Minibinder design review: a jacalin-type lectin domain-containing protein from Centaurea solstitialis

Target sequence: MQQHIKVRVPFTAYGIKWDEVGNSEIVQILISYGKSTINSIQFVYAEKYGVRLSKVFGEPSGFNFKPVSFDYPSERLTSVSGKYSSEGCGYPRLTTLTLCTNKRNYGPFGTFEGRTSHDFNYEFGARGFGGFHGSVWNKSICCIGVYFKPVDKLNPVKDEVD

Starting binder sequence: MKTSKESLVEIVELIIELVRTGDSKLKEKIEDGLDNFSQEFPQLPESALLLGEVYAEARFNLTIKDEKEKQKSGNKIIALLKEIKKEIQS

In silico complex, binder last:
Amino acid sequence: MQQHIKVRVPFTAYGIKWDEVGNSEIVQILISYGKSTINSIQFVYAEKYGVRLSKVFGEPSGFNFKPVSFDYPSERLTSVSGKYSSEGCGYPRLTTLTLCTNKRNYGPFGTFEGRTSHDFNYEFGARGFGGFHGSVWNKSICCIGVYFKPVDKLNPVKDEVD
Amino acid sequence: MKTSKESLVEIVELIIELVRTGDSKLKEKIEDGLDNFSQEFPQLPESALLLGEVYAEARFNLTIKDEKEKQKSGNKIIALLKEIKKEIQS
Repeated sequence: MQQHIKVRVPFTAYGIKWDEVGNSEIVQILISYGKSTINSIQFVYAEKYGVRLSKVFGEPSGFNFKPVSFDYPSERLTSVSGKYSSEGCGYPRLTTLTLCTNKRNYGPFGTFEGRTSHDFNYEFGARGFGGFHGSVWNKSICCIGVYFKPVDKLNPVKDEVD
Repeated sequence: MKTSKESLVEIVELIIELVRTGDSKLKEKIEDGLDNFSQEFPQLPESALLLGEVYAEARFNLTIKDEKEKQKSGNKIIALLKEIKKEIQS
């Protein structure tokens, strides 16, 4: 049995790490956010006879709180993208997040109008989405990353994503 | 202008209606209601967060094909929503 492939954040993450490896069956993502912050995120996963909630990562607050609800099971994540910036805080932290599916785009959540950012984009092609991981620092989401599902033995693909 | 409590009670009633009727048009109303609530009341009370979670349970209930399990789950969701309404109004 092969392990999920962790896509690492491109810098040393600040804060307390959280890890939702293997939780690929997302029906909803609950996000609270402000101008240049993702304040909290909570995942809702499909189970055979109901749903399972993750912990709430971060502290919910801000002027924006809207459930990101997928038409499960036909709607699936196809990419996760966003921006990190160190402006005003001295460490890289998540400022914007966009979630795209085979049906529509959600976001961007948060805005960043500063001079410098580090952009990321994780795309899920033949390898499926295998869960989120990240960190919380100063009450908000500092870093967010993804897993890819294990490579299928019948048609292995050994891609690395930065 | 509606109060925080009045806005949350409206969202409760929309989620109950979603479970009872399965009307997909209510999904956008509920999601917009939570978003509008947060824009007016940015210190989100625990009841608003709980409604987001119960809304996820309600959406999943609509996908259940076994009518007995769907009804059993839906009744539990409605009972929870009625308790939340009481807590909001207390």

All structures and binding outcomes here were computed, and none was measured.

Variant 1. A56S was expected to weaken binding sharply. Ala56, in the binder's third helix, had rested against target Gln28 and Val44, and with serine no reliable complex was predicted. A hydroxyl was probably costly to bury in this close fit. The starting design remained the running best.

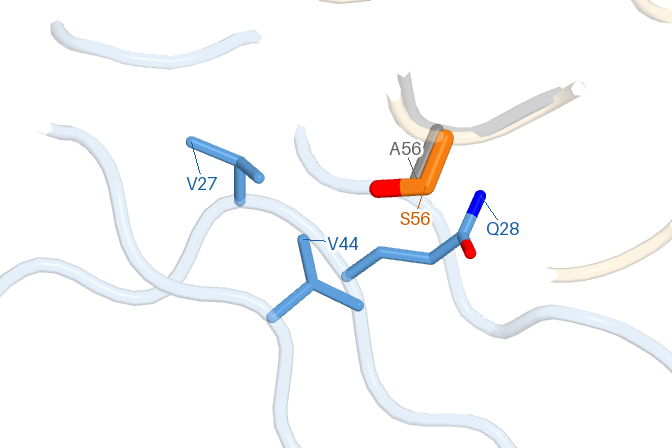
A56S beside target Val27, Gln28 and Val44, with the old side chain gray, the new one orange and target residues blue. Each close-up shows one of several predicted models, with close polar atoms joined by dashes; the discussion ignores those that don't recur across predictions.

Variant 2. L44P was predicted to be strongly affinity-reducing and was dropped. Leu44, in the loop between the binder's second and third helices, had lain against target Ser61 and Phe65. The variant found no dependable placement, perhaps because proline shortened the hydrophobic reach and constrained the loop.

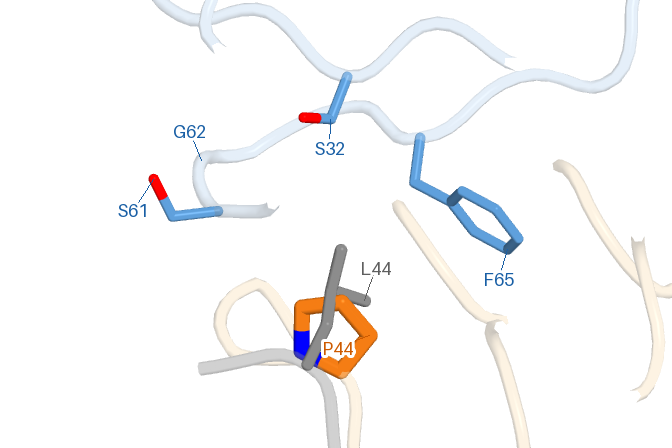
L44P with target Ser61, Gly62 and Phe65.

Variant 3. Against the target, D32E+E57D performed far worse in prediction than the running best and was discarded. Binder Asp32 had only grazed target Lys66, while binder Glu57 had leaned on target Val51. The new binding mode was uncertain. The shorter aspartate may have brought charge too near the valine, but neither edit was tested alone.

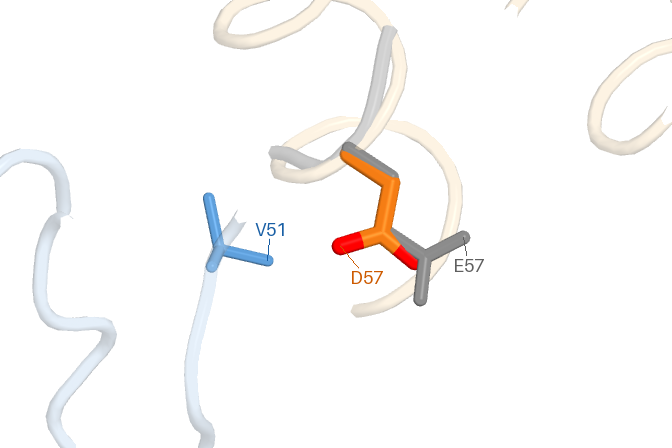
E57D with target Val51.

Variant 4. Y55V was expected to weaken binding greatly and was not kept. Tyr55, in the binder's third helix, had made only glancing contact with target Gln28, Pro67 and Ser69, which hardly explained why valine left no credible complex. The tyrosine may have supported the binder's own fold.

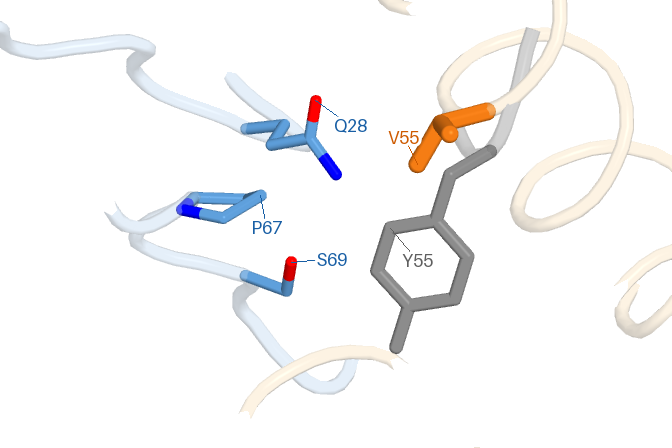
Y55V with target Gln28, Pro67 and Ser69.

Variant 5. S38G+Y55W was rated strongly affinity-reducing by the prediction and was set aside. Ser38, in the binder's second helix, had hydrogen-bonded to the backbone of target Phe63 and Phe65 and touched Asn64 and Phe65. No trustworthy arrangement emerged for the variant. Glycine could have loosened the helix, or tryptophan could have crowded the space around binder position 55.

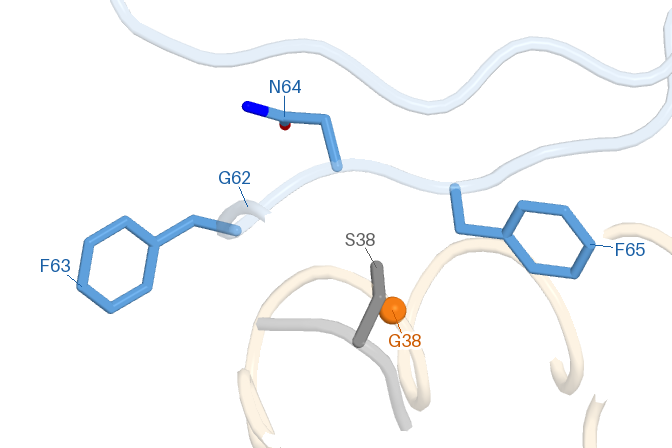
S38G with target Phe63, Asn64 and Phe65.

Variant 6. The modelled R59F+F60L variant fared far worse than the running best and was abandoned. Binder Arg59 had formed a salt bridge with target Asp71, hydrogen-bonded to the Phe70 backbone and touched Ser69. Binder Phe60 had nestled among target Ala46, Glu47, Tyr49, Gly50 and Val51. Losing either the charge or the broad ring at position 60 might explain why the variant could not be placed reliably.

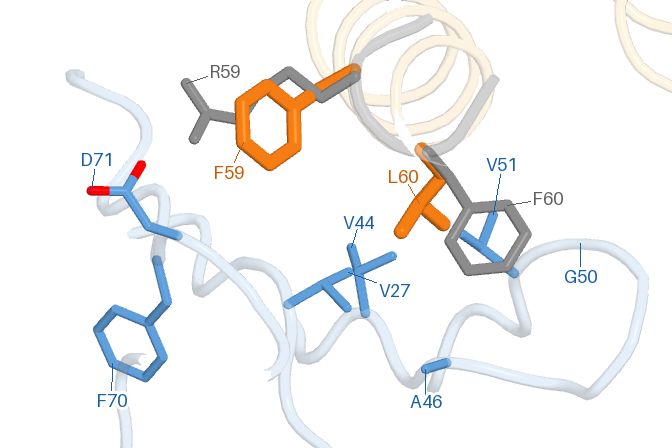
R59F+F60L with target Ala46, Gly50, Val51, Phe70 and Asp71.

Variant 7. E31V was expected to weaken binding severely and was not retained. Glu31, in the binder's second helix, had hydrogen-bonded to target Ser69. Valine had no side-chain group to accept that bond, and the complex became uncertain.

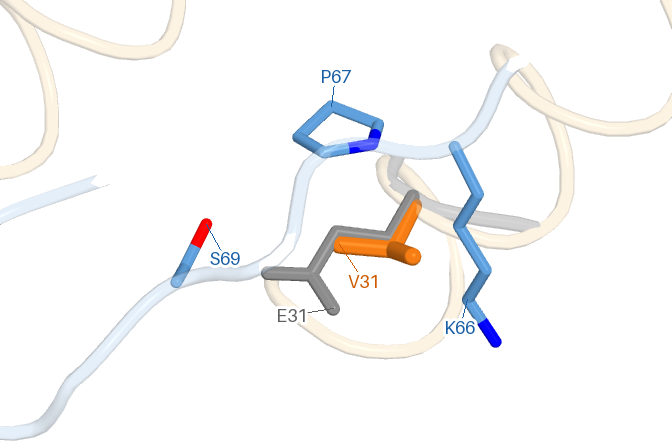
E31V with target Lys66, Pro67 and Ser69.

Variant 8. E31M came out as strongly affinity-reducing in the calculation and was also dropped. Methionine roughly restored the length of binder Glu31 but again gave no convincing complex. Both results suggested that the starting design needed polarity or charge near target Ser69.

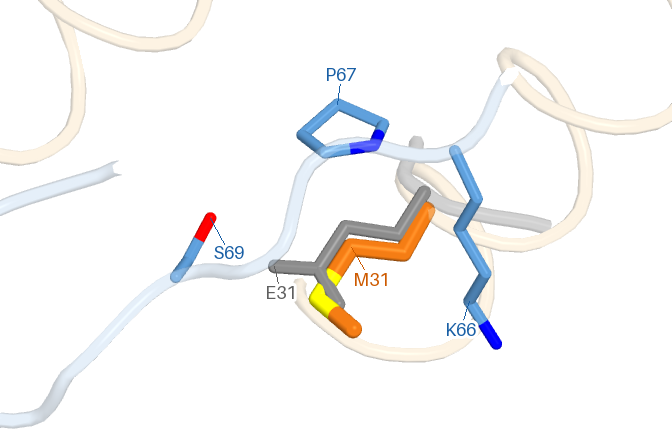
E31M with target Lys66, Pro67 and Ser69.

Variant 9. S38A was predicted to perform better than the running best and replaced it. Alanine gave up the serine's hydrogen bonds but still touched target Asn64 and Phe65. Binder Asp35 now bonded to the target Phe65 backbone, and binder Pro42 and Leu44 reached target Gly62 and Pro60, respectively, although binder Arg59 lost its bond to target Phe70. A small, helix-favoring side chain apparently mattered more here than the hydroxyl.

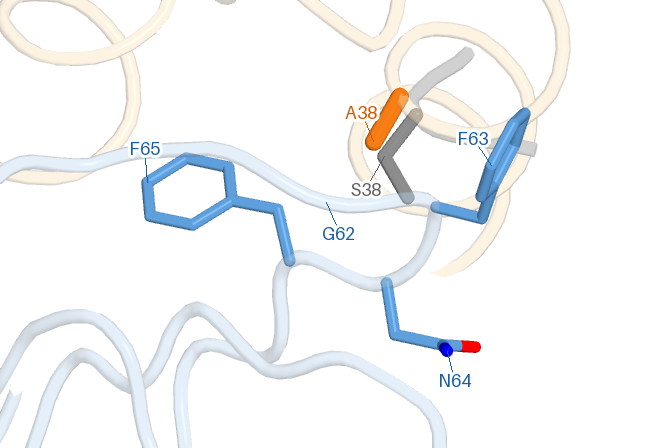
S38A with target Phe63, Asn64 and Phe65.

Variant 10. E53Q was expected to improve binding greatly and joined S38A in the running best. Like the glutamate, Gln53 in the binder's third helix hydrogen-bonded to target Gln42 and lay against Gln42 and Leu53. A neutral amide was plausibly cheaper to bury beside the leucine. Binder Pro45 gained contact with target Pro60 and Ser61, and binder Ala48 with target Phe65. Meanwhile, binder Leu34 slipped off target Phe65 and binder Glu31 left target Pro67 and Ser69, so the Ser69 bond was not indispensable in this design.

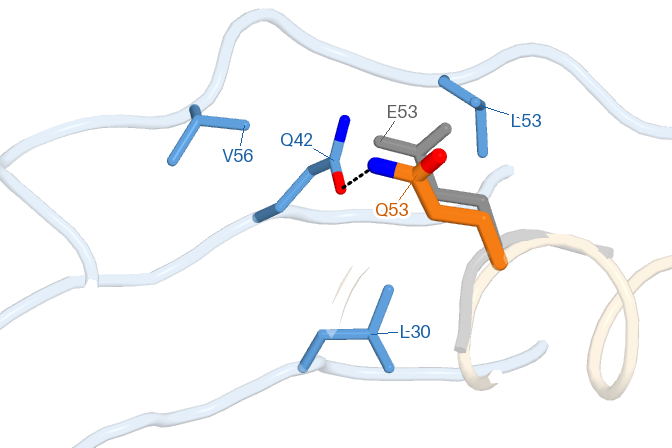
E53Q with target Leu30, Gln42, Leu53 and Val56.

Variant 11. The computed verdict on L34H+E69H was strongly affinity-reducing, and neither edit was kept. Binder His34 pressed on target Phe65 and Pro67, which the leucine had only brushed, and binder His69 preserved the glutamate's contact with target Tyr49. However, binder Leu49, Gln53 and Phe60 lost packing against target Val56, Gln42 and Glu47, respectively. One or both histidines may have unseated the third helix.

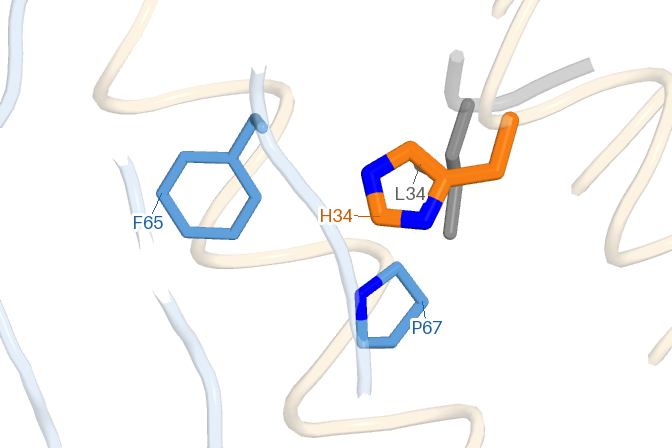
L34H with target Phe65 and Pro67.

Variant 12. In prediction, A38Q+T63V did worse than the running best and was not adopted. Binder Gln38 touched target Asn64 as well as Phe65, while binder position 63 only skimmed target Tyr72 with either side chain. The contacts offered no clear cause, though glutamine may have been too bulky or valine less suited to the helix.

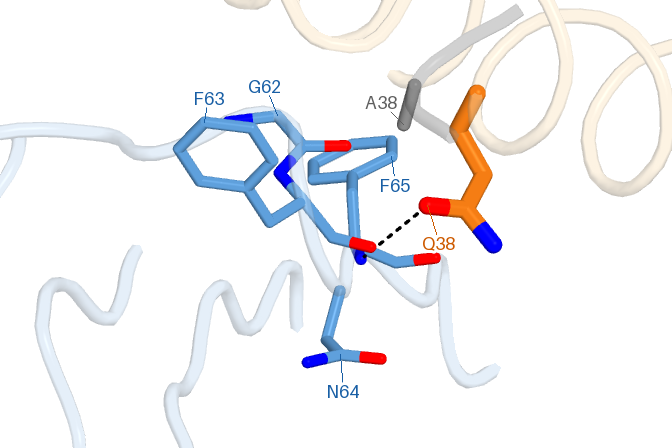
A38Q with target Phe63, Asn64 and Phe65.

Variant 13. E46N was expected to weaken binding substantially and was discarded. Binder Glu46 had no consistent target partner, and asparagine merely grazed target Pro60, so the contacts did not explain the loss. The glutamate's charge may have stabilized the start of the third helix.

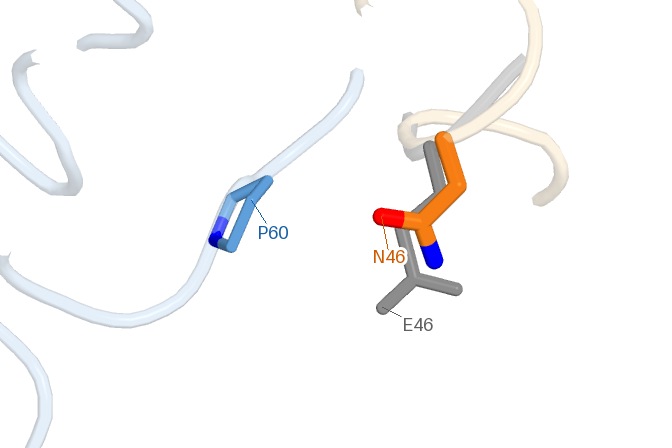
E46N with target Pro60.

Variant 14. A56Q+F60Y was classed as strongly affinity-reducing in the model and was dropped. Binder Ala56 had fitted against target Gln28 and Val44, and the contacts of binder Phe60 by now included target Val27 and Tyr72. The variant had no reliable bound position. Both edits added size and polarity at snug sites, and either could have been responsible.

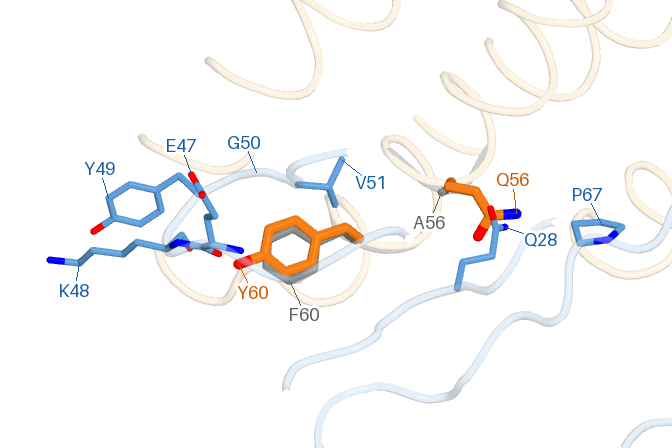
A56Q+F60Y with target Gln28, Glu47, Tyr49, Gly50 and Val51.

Variant 15. R59M+I64V was predicted to fall far below the running best and was not carried forward. In the running best, binder Arg59 had held target Asp71 and the Phe70 backbone, and binder Ile64 had met target Tyr49. The variant docked differently, with Met59 on target Ile5 and Val64 just reaching target Val151. Arginine's polar bonds may have helped fix the original placement, although this edit was not isolated.

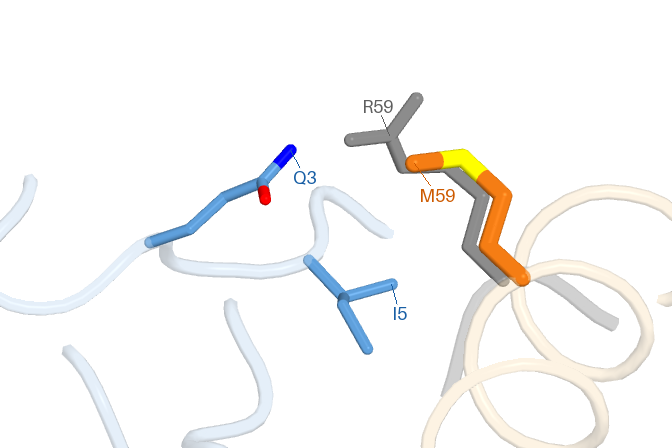
R59M with target Gln3 and Ile5.

Variant 16. A48P+Q53E was expected to leave binding about as it was, and the running best stood. Binder Pro48 touched target Phe65 as alanine had, and binder Glu53 kept the contacts with target Gln42 and Leu53. Binder Glu31 regained target Pro67 and Ser69, and binder Leu34 regained target Phe65. Since this variant undid the beneficial E53Q with no clear loss, proline appeared to compensate, perhaps by stiffening the opening turn of the third helix.

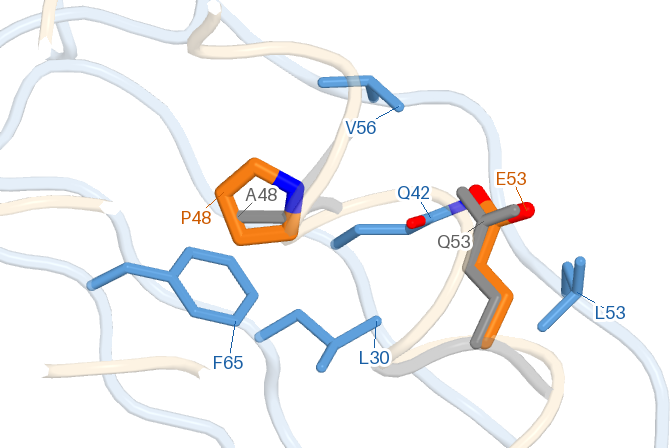
A48P+Q53E with target Gln42, Leu53 and Phe65.

Variant 17. D35V+A48P was predicted to be affinity-enhancing and became the running best. Binder Val35 lightly touched target Phe65, Lys66 and Pro67, where aspartate had only brushed Phe65, and binder Pro48 lay against Phe65. The contacts of binder Glu31 and Leu34 returned again, this time with Gln53 in place. Their return in both Pro48 variants pointed to the proline, but valine's share of the gain remained unknown.

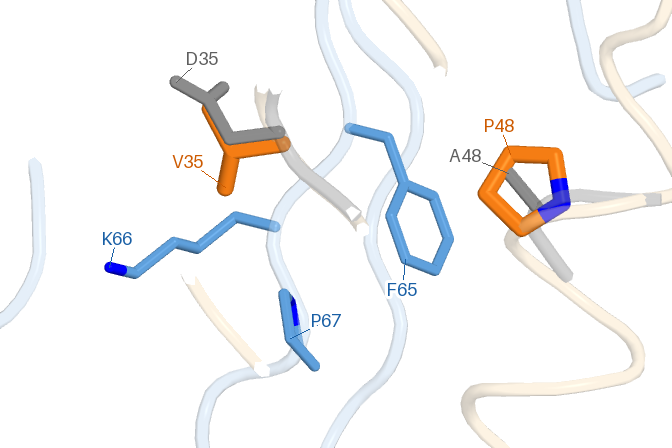
D35V+A48P with target Phe65, Lys66 and Pro67.

The best design overall carried D35V+S38A+A48P+E53Q. It was predicted to bind far better than the starting design, with a confidently modelled interface.

Final binder sequence: MKTSKESLVEIVELIIELVRTGDSKLKEKIEDGLVNFAQEFPQLPESPLLLGQVYAEARFNLTIKDEKEKQKSGNKIIALLKEIKKEIQS

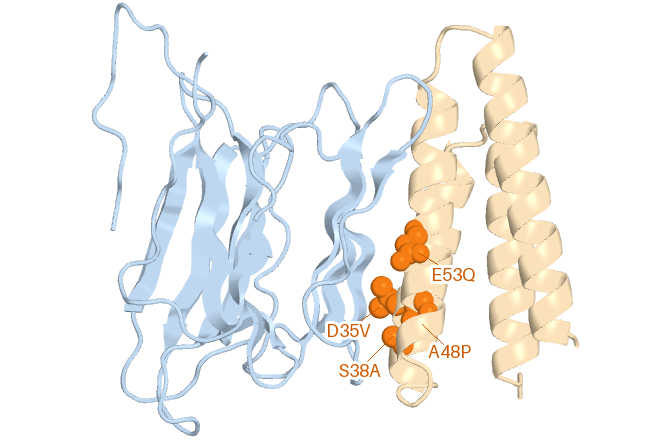
The final complex, with the target pale blue, the binder pale orange and side chains that differ from the start as orange spheres.

The predictions favored a binder that covered target Phe65 with nonpolar side chains, namely Leu34, a small Ala38, Pro48 and Leu49. Beside these, binder Gln39 bonded backbone to backbone with target Phe63, and binder Pro42 and Pro45 lined the target loop from Pro60 to Phe63. Along the binder's third helix, the preferred residues were a neutral, hydrogen-bonding Gln53 at target Gln42, a small Ala56 against target Gln28 and Val44, and an aromatic Phe60 between target Val27, Tyr49, Val51 and Tyr72. Binder Arg59 supplied a positive charge for target Asp71, and binder Glu31 a hydrogen bond for target Ser69.

The predictions disfavored hydrophobic replacements at binder position 31, serine at 56 and proline at 44. Replacing Arg59 or Phe60 also fared badly, though only in paired edits. Binder Glu46 and Tyr55 appeared worth keeping despite making little contact with the target.